Client: My target is a halobacterial output domain-containing protein from Halobacteria, possibly just one domain of it: MAPSTPRDSDTSPDLLVDIVETLETHGLPSDSYQLHDAVDVEALERLLVSSAGDVEVRFTVEGIQLVVTQDGVDVLLDEPAGSPDH

My starting nanobody is: DVQLVESGGGLVQPGGSLRLSCAASGFTIGDYRSGWFRQAPGKEREFIGAIASNNNVSYYAVSEKGRFTISRDNSKNTLYLQMNSLRPEDTAVYYCAAGPNSYYFPINEGSYDYWGQGTLVTVSS

How does it sit on the target?

Consultant: All structures and outcomes here are computed predictions, untested by experiment. Numbering runs sequentially along each chain, without an antibody scheme, and residues are the binder's unless I assign them to the target.

The nanobody lies along a target strand, with Ser58, Tyr60 and Val62 making backbone hydrogen bonds to target Arg58, Glu56 and Asp54. In CDR2, Asn56 bonds to the backbone of target Ala38, and Tyr59 rests on target Leu47 and Val57. From CDR3, Phe105 and Pro106 meet the helix carrying target Leu47, while Ile107 touches target Val55.

Client: The first round combines Asn56Asp, Gly99Arg and Ile107Tyr. Asn56 bonds to target Ala38, Gly99 has no stable contact, and Ile107 touches target Val55.

Consultant: This is predicted to be strongly damaging, and no reliable pose emerges. New charges or the bulkier ring could be responsible, but their effects cannot be separated.

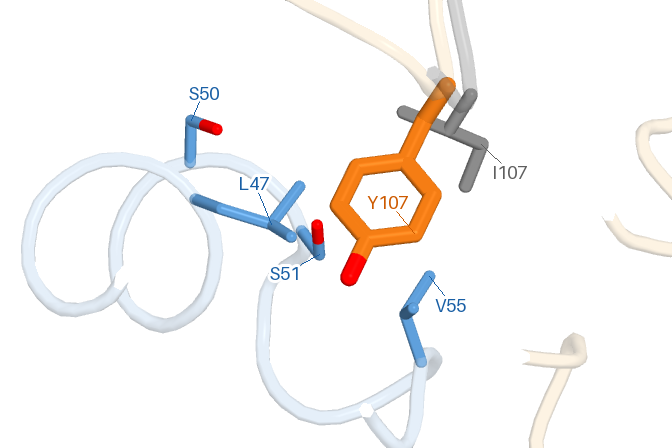
Ile107Tyr is overlaid on the earlier pose, with the old side chain gray, the new one orange, and target Leu47, Ser50, Ser51 and Val55 blue. Only one of the repeated predictions is pictured each time, with dashes for its possible hydrogen bonds; the description keeps to bonds found in a majority of the models.

Client: What about Tyr59His alone? The tyrosine lies against target Leu47 and Val57.

Consultant: It is predicted to be severely deleterious, leaving the nanobody's placement uncertain. Histidine is smaller and more polar, so it probably covers this hydrophobic patch between helix and strand poorly.

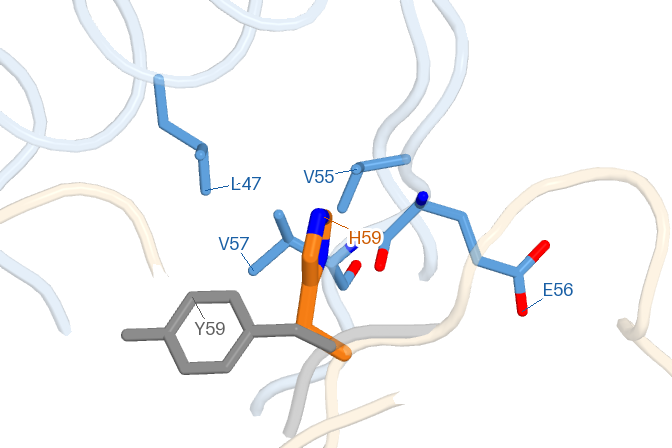
Tyr59His is overlaid on the earlier pose beside target Leu47, Val55 and Val57.

Client: And Val57His, Tyr59Leu and Pro106Phe? Binder Val57 grazes the target strand and target Ala38, while the other two share target Leu47.

Consultant: Together they are predicted to be very damaging, with no dependable pose. Leucine keeps position 59 hydrophobic, so shape may matter too, though either companion could be the cause.

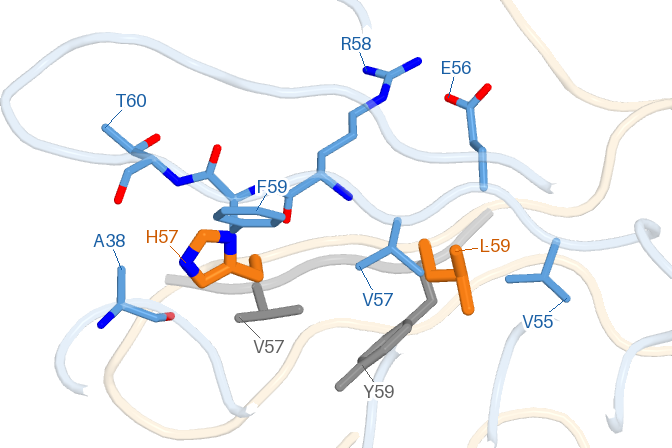
Tyr59Leu and Val57His are overlaid on the earlier pose near target Ala38 and the strand from Val55 to Thr60.

Client: How does Tyr59Asn fare, replacing the ring over target Leu47 and Val57?

Consultant: The substitution is predicted to be strongly deleterious, and no convincing complex forms. As with histidine, a smaller polar group seems a poor match for these nonpolar side chains.

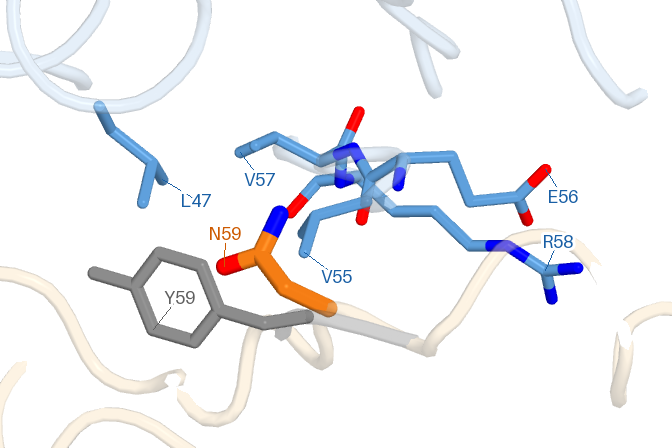
Tyr59Asn is overlaid on the earlier pose near target Leu47, Val55 and Val57.

Client: Next come Asp31Asn, Ser58Thr and Phe105Tyr. Asp31 has no lasting contact, Ser58 pairs with target Arg58, and Phe105 lies on target Arg46, Leu47 and Ser50.

Consultant: These are predicted to be neutral, so the starting design remains the current lead. Thr58 and Tyr105 keep the same contacts, and Asn31 gains none. Presumably the backbone bond and aromatic packing accommodate such conservative changes.

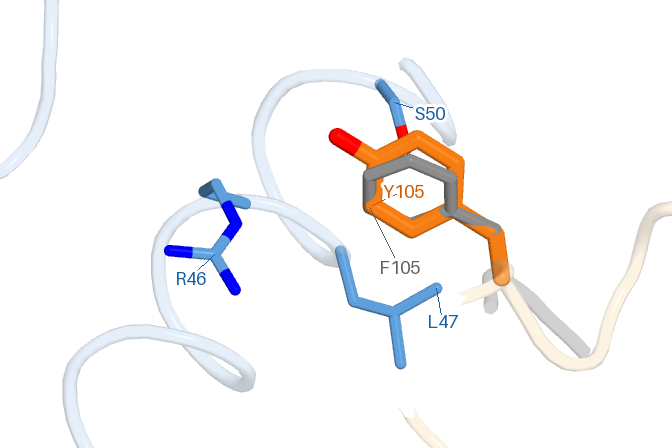
Phe105Tyr is shown beside target Arg46, Leu47 and Ser50.

Client: What does Phe105Trp do at that same spot on the helix?

Consultant: It is predicted to be beneficial, and this variant becomes the current lead. Trp105 contacts target Ala43, Leu44 and Leu47, and binder Val57 now meets target Val39. The larger ring probably covers more of the helix's nonpolar surface.

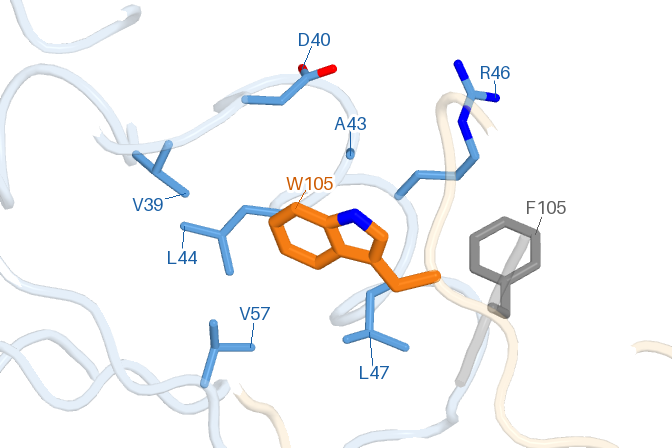
Phe105Trp is shown with target Val39, Ala43, Leu44, Arg46 and Leu47.

Client: Building on that, consider Asn56Gly, Ser58Thr and Asn108His. Asn56 now bonds to target Ala38 and Thr60, Ser58 pairs with target Arg58, and Asn108 has no regular partner.

Consultant: The set is predicted to be highly damaging, without a trustworthy pose. Since Ser58Thr appears in a neutral combination, suspicion falls on the other two, but neither is isolated here.

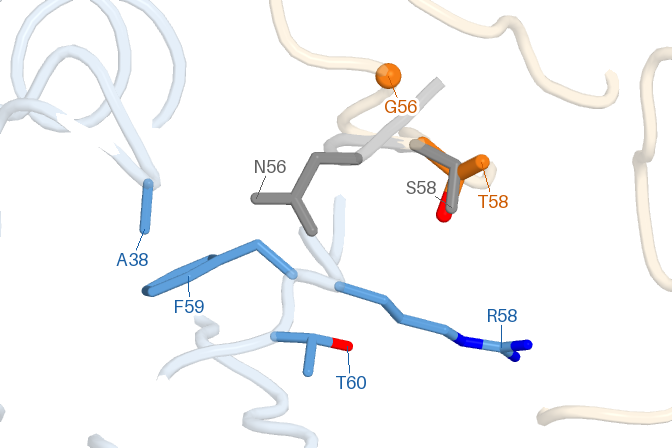
Asn56Gly and Ser58Thr are overlaid on the earlier pose near target Ala38, Arg58 and Thr60.

Client: Suppose Ser58Thr comes with Ser34Met and Tyr103Pro instead. Ser34 has no stable contact, and Tyr103 only brushes target Asp40 and Ala43.

Consultant: That is predicted to be advantageous, and all three join the current lead. Pro103 settles against target Asp40 and Ala43, Thr58 keeps the backbone bond, and Met34 stays out of contact. Tyr104 gains target Ala43, and Pro106 and Ile107 gain target Leu47, although Trp105 leaves target Ala43 and Leu44. Proline may stiffen CDR3 in a useful shape, but the credit belongs to the combination.

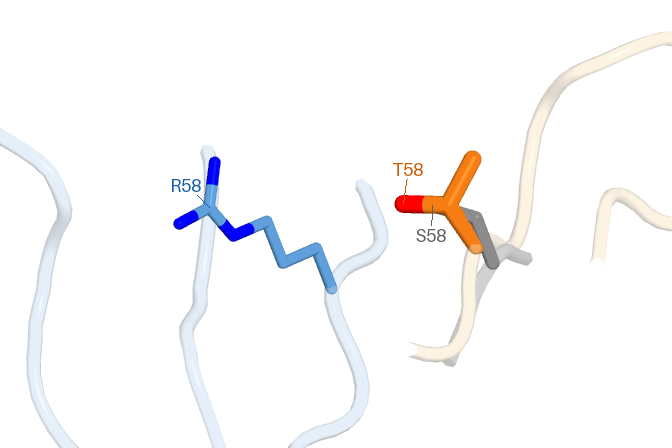
Ser58Thr is shown opposite target Arg58.

Client: Then Asn56Phe, Tyr104Phe and Pro106Phe? The present residues contact target Ala38, Ala43 and Leu47, respectively.

Consultant: The round is predicted to be severely deleterious, with no credible placement. Losing the amide at 56 or the loop-restraining proline at 106 could contribute, as could crowding by the new rings.

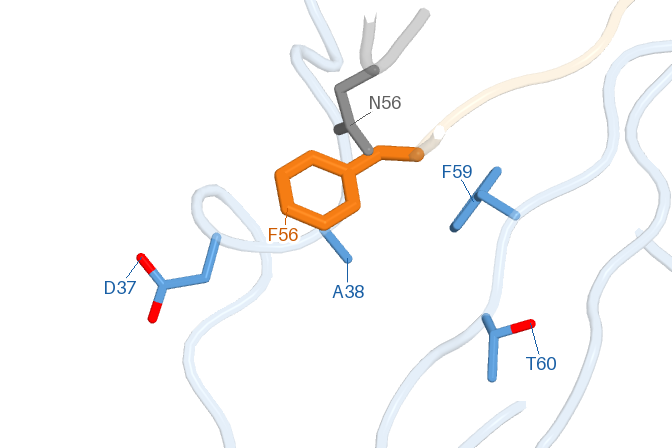
Asn56Phe is shown near target Asp37, Ala38, Phe59 and Thr60.

Client: Take Tyr59Leu, Pro103Glu and Tyr104Gly. Tyr59 covers target Leu47 and Val57, Pro103 meets target Asp40 and Ala43, and Tyr104 shares that alanine.

Consultant: They are predicted to be strongly damaging. Leu59 still reaches target Leu47 and Val57, plus Val55, but Glu103 disengages and Gly104 hardly reaches target Ala43. Trp105 takes over from Ile107 on target Leu47. Target Asp40 may repel the glutamate, and glycine may loosen the loop.

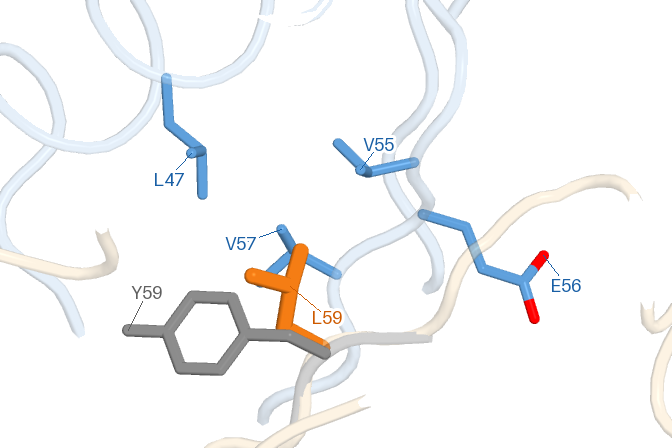
Tyr59Leu is shown against target Leu47, Val55 and Val57.

Client: What of Asn56Asp, Tyr104Asp and Ile107Arg? Asn56 bonds to target Ala38, Tyr104 touches target Ala43, and Ile107 sits among target Leu47, Ser51 and Val55.

Consultant: This trio is predicted to be highly deleterious. Asp56 only skims target Arg58 and His86, Asp104 has no steady partner, and Arg107 grazes target Asp54. Pro103 loses its contacts, while Trp105 moves onto the isoleucine's former partners. A charge probably suits that largely nonpolar site poorly, though all three changes could contribute.

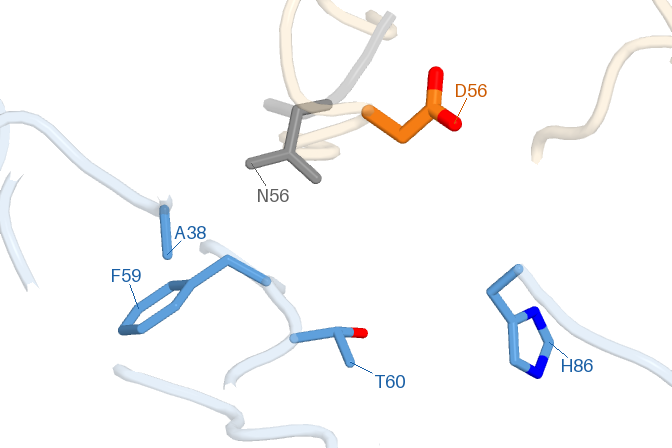
Asn56Asp is shown with target Ala38, Phe59, Thr60 and His86.

Client: And Asn56Asp with Gly30Ile and Pro103Ser? Gly30 lacks a stable contact, while Pro103 rests on target Asp40 and Ala43.

Consultant: The combination is predicted to be very damaging. Asp56 bonds to target Thr60 instead of Ala38, neither Ile30 nor Ser103 holds a contact, and Ile107 leaves target Leu47. A more flexible CDR3 is one plausible cause.

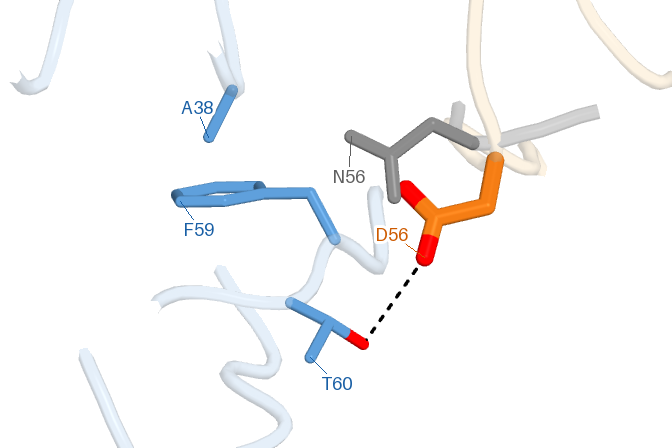
Asn56Asp is shown near target Ala38, Phe59 and Thr60.

Client: What happens with Asn56Gly alone, at the residue bonding to the backbone of target Ala38?

Consultant: It is predicted to be deleterious. Gly56 loses that bond and merely brushes target Arg58. Asparagine may help by filling this edge of the interface or by keeping CDR2 less flexible.

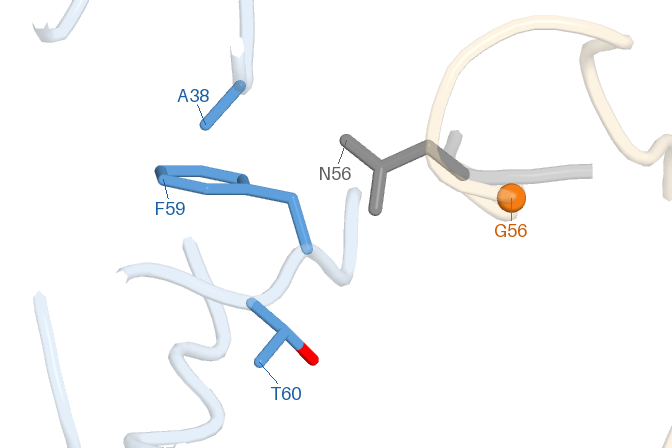
Asn56Gly is shown beside target Ala38, Phe59 and Thr60.

Client: Now Asn56Ser, Tyr59Asn and Pro106Ser. The originals contact target Ala38, Leu47 and Val57 between them.

Consultant: These are predicted to be severely damaging, and the pose is unresolved. Tyr59Asn, strongly unfavorable alone in the starting design, could suffice, and Ser106 removes more nonpolar surface facing target Leu47.

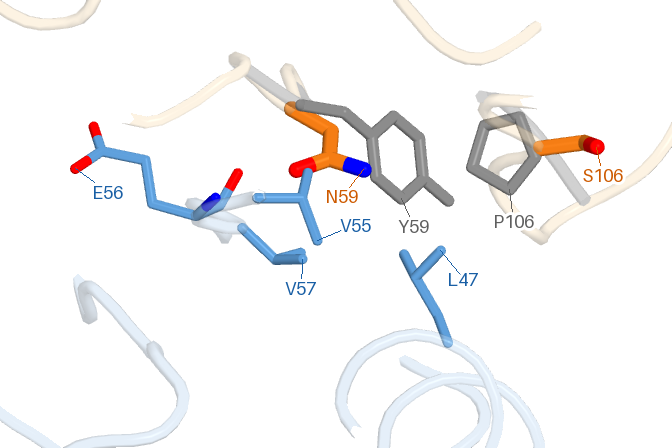
Tyr59Asn and Pro106Ser are overlaid on the earlier pose near target Leu47, Val55 and Val57.

Client: How about Ile107Arg by itself, where isoleucine touches target Leu47, Ser51 and Val55?

Consultant: That single substitution is predicted to be strongly deleterious, with no reliable arrangement. Arginine is probably too long and too costly to bury beside leucine and valine.

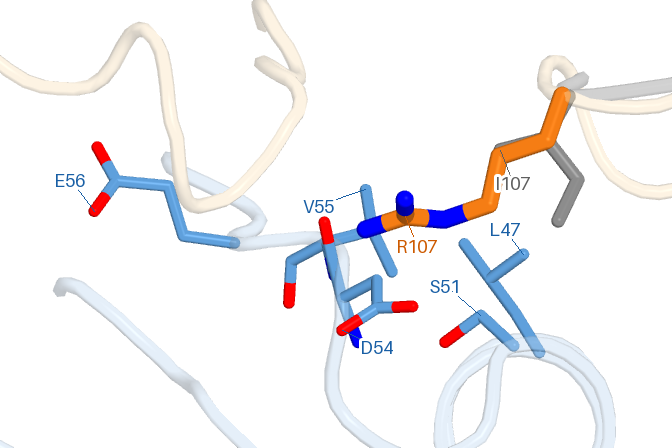
Ile107Arg is overlaid on the earlier pose near target Leu47, Ser51, Asp54 and Val55.

Client: Consider Asn56Val, Tyr59Arg and Trp105Arg. Asn56 bonds to target Ala38, Tyr59 covers target Leu47 and Val57, and Trp105 now just grazes target Ser50.

Consultant: The result is predicted to be highly damaging, and no convincing pose appears. Putting a charge on the hydrophobic patch is a likely factor, consistent with the other replacements of Tyr59.

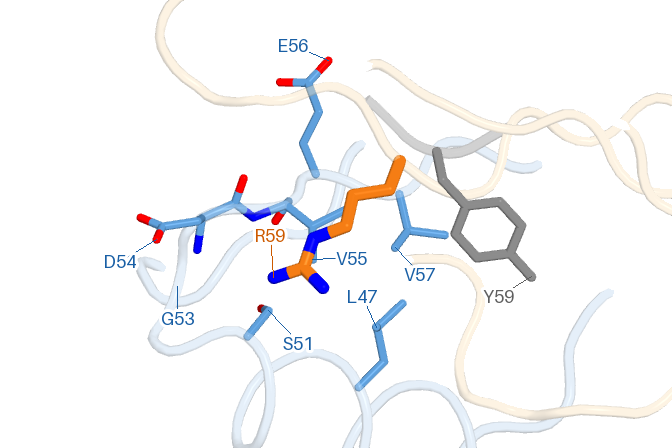
Tyr59Arg is overlaid on the earlier pose near target Leu47, Ser51, Val55 and Val57.

Client: What about Asp31Asn, Asn55Gly and Tyr104Asp? Only Tyr104 has a steady contact, with target Ala43.

Consultant: This round is predicted to be beneficial, and all three enter the current lead. Asp104 forms a salt bridge with target Arg46, while Asn31 and Gly55 stay unengaged. Asn56 loses its bond to target Ala38, and Ile107 leaves target Leu47. The charge pair plausibly helps, but it is not isolated, and Tyr104Asp also occurs in the unfavorable trio with Asn56Asp and Ile107Arg.

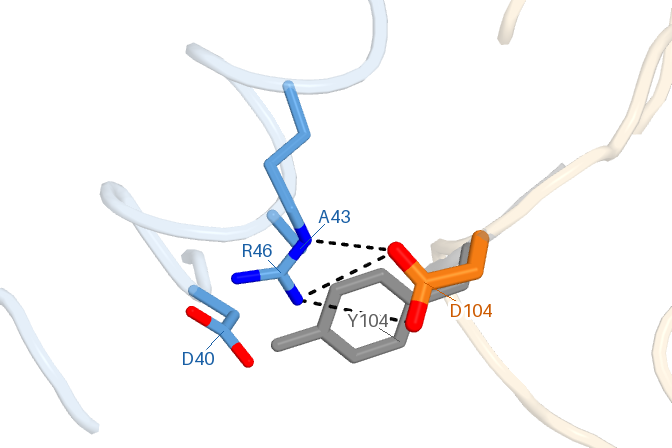
Tyr104Asp is shown with target Asp40, Ala43 and Arg46.

Client: Next are Gly30Tyr, Asn56Gly and Gly99Arg. Neither glycine has a stable contact, and Asn56 lightly touches target Asp37, Ala38 and Arg58 through Thr60.

Consultant: They are predicted to be damaging. Tyr30 and Arg99 find no partner, and Gly56 only skims the strand. Trp105 gains target Leu47, but Pro103 and Pro106 lose their contacts, suggesting that CDR3 shifts.

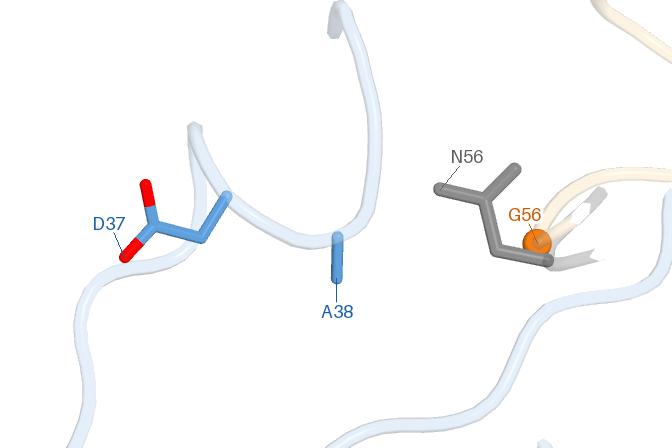
Asn56Gly is shown near target Asp37 and Ala38.

Client: And Pro100Tyr? That proline makes no lasting contact with the target.

Consultant: It is predicted to be deleterious. Tyr100 makes none either, and although Asn56 regains its bond to target Ala38, Pro103 lifts off target Asp40 and Ala43. Pro100 probably supports the interface indirectly by shaping the loop.

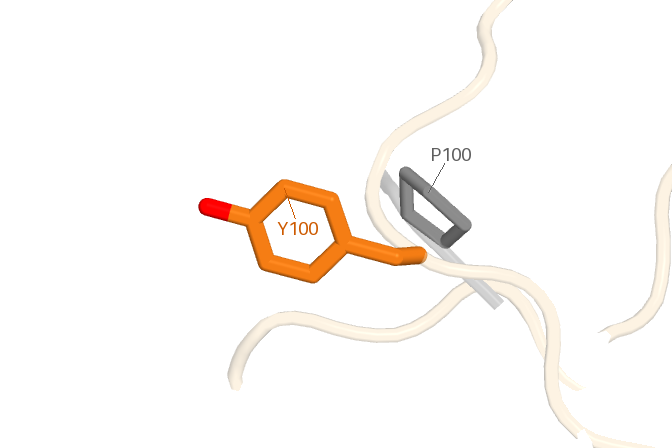
Pro100Tyr is shown with no target residue close enough to be drawn.

Client: Which design is best overall?

Consultant: The one carrying Asp31Asn, Ser34Met, Asn55Gly, Ser58Thr, Tyr103Pro, Tyr104Asp and Phe105Trp: DVQLVESGGGLVQPGGSLRLSCAASGFTIGNYRMGWFRQAPGKEREFIGAIASNGNVTYYAVSEKGRFTISRDNSKNTLYLQMNSLRPEDTAVYYCAAGPNSPDWPINEGSYDYWGQGTLVTVSS

It is predicted to be far better than the start, with moderate confidence in its modelled interface.

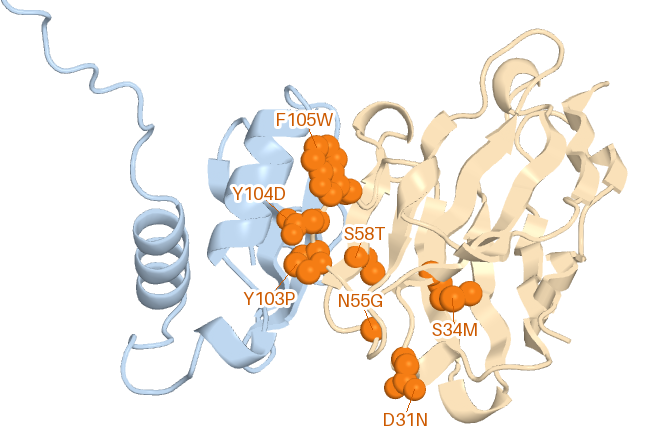
The final complex shows the target in pale blue and the binder in pale orange, with side chains that differ from the start as orange spheres.

Client: So what does this target want from a binder?

Consultant: The predictions favor backbone pairing from positions 58, 60 and 62 to target Arg58, Glu56 and Asp54, with serine or threonine serving at 58. Beside that strand, they favor hydrophobic cover: Tyr59 over target Leu47 and Val57, Pro106 on target Leu47, and isoleucine at 107 near target Ser51.

Along the helix, they favor a well-shaped CDR3, with Pro100 in support, Pro103 against target Asp40 and Ala43, and an acidic residue at 104 facing target Arg46, though the last two arrive only in combinations. Tryptophan is preferred to phenylalanine at 105, even though its initial contacts do not persist.

They argue against small polar or charged residues at 59, arginine at 107, and glycine at 56, where asparagine seems safest even without its hydrogen bond. Replacing the CDR3 prolines also looks unwise, including the one that has no steady contact with the target.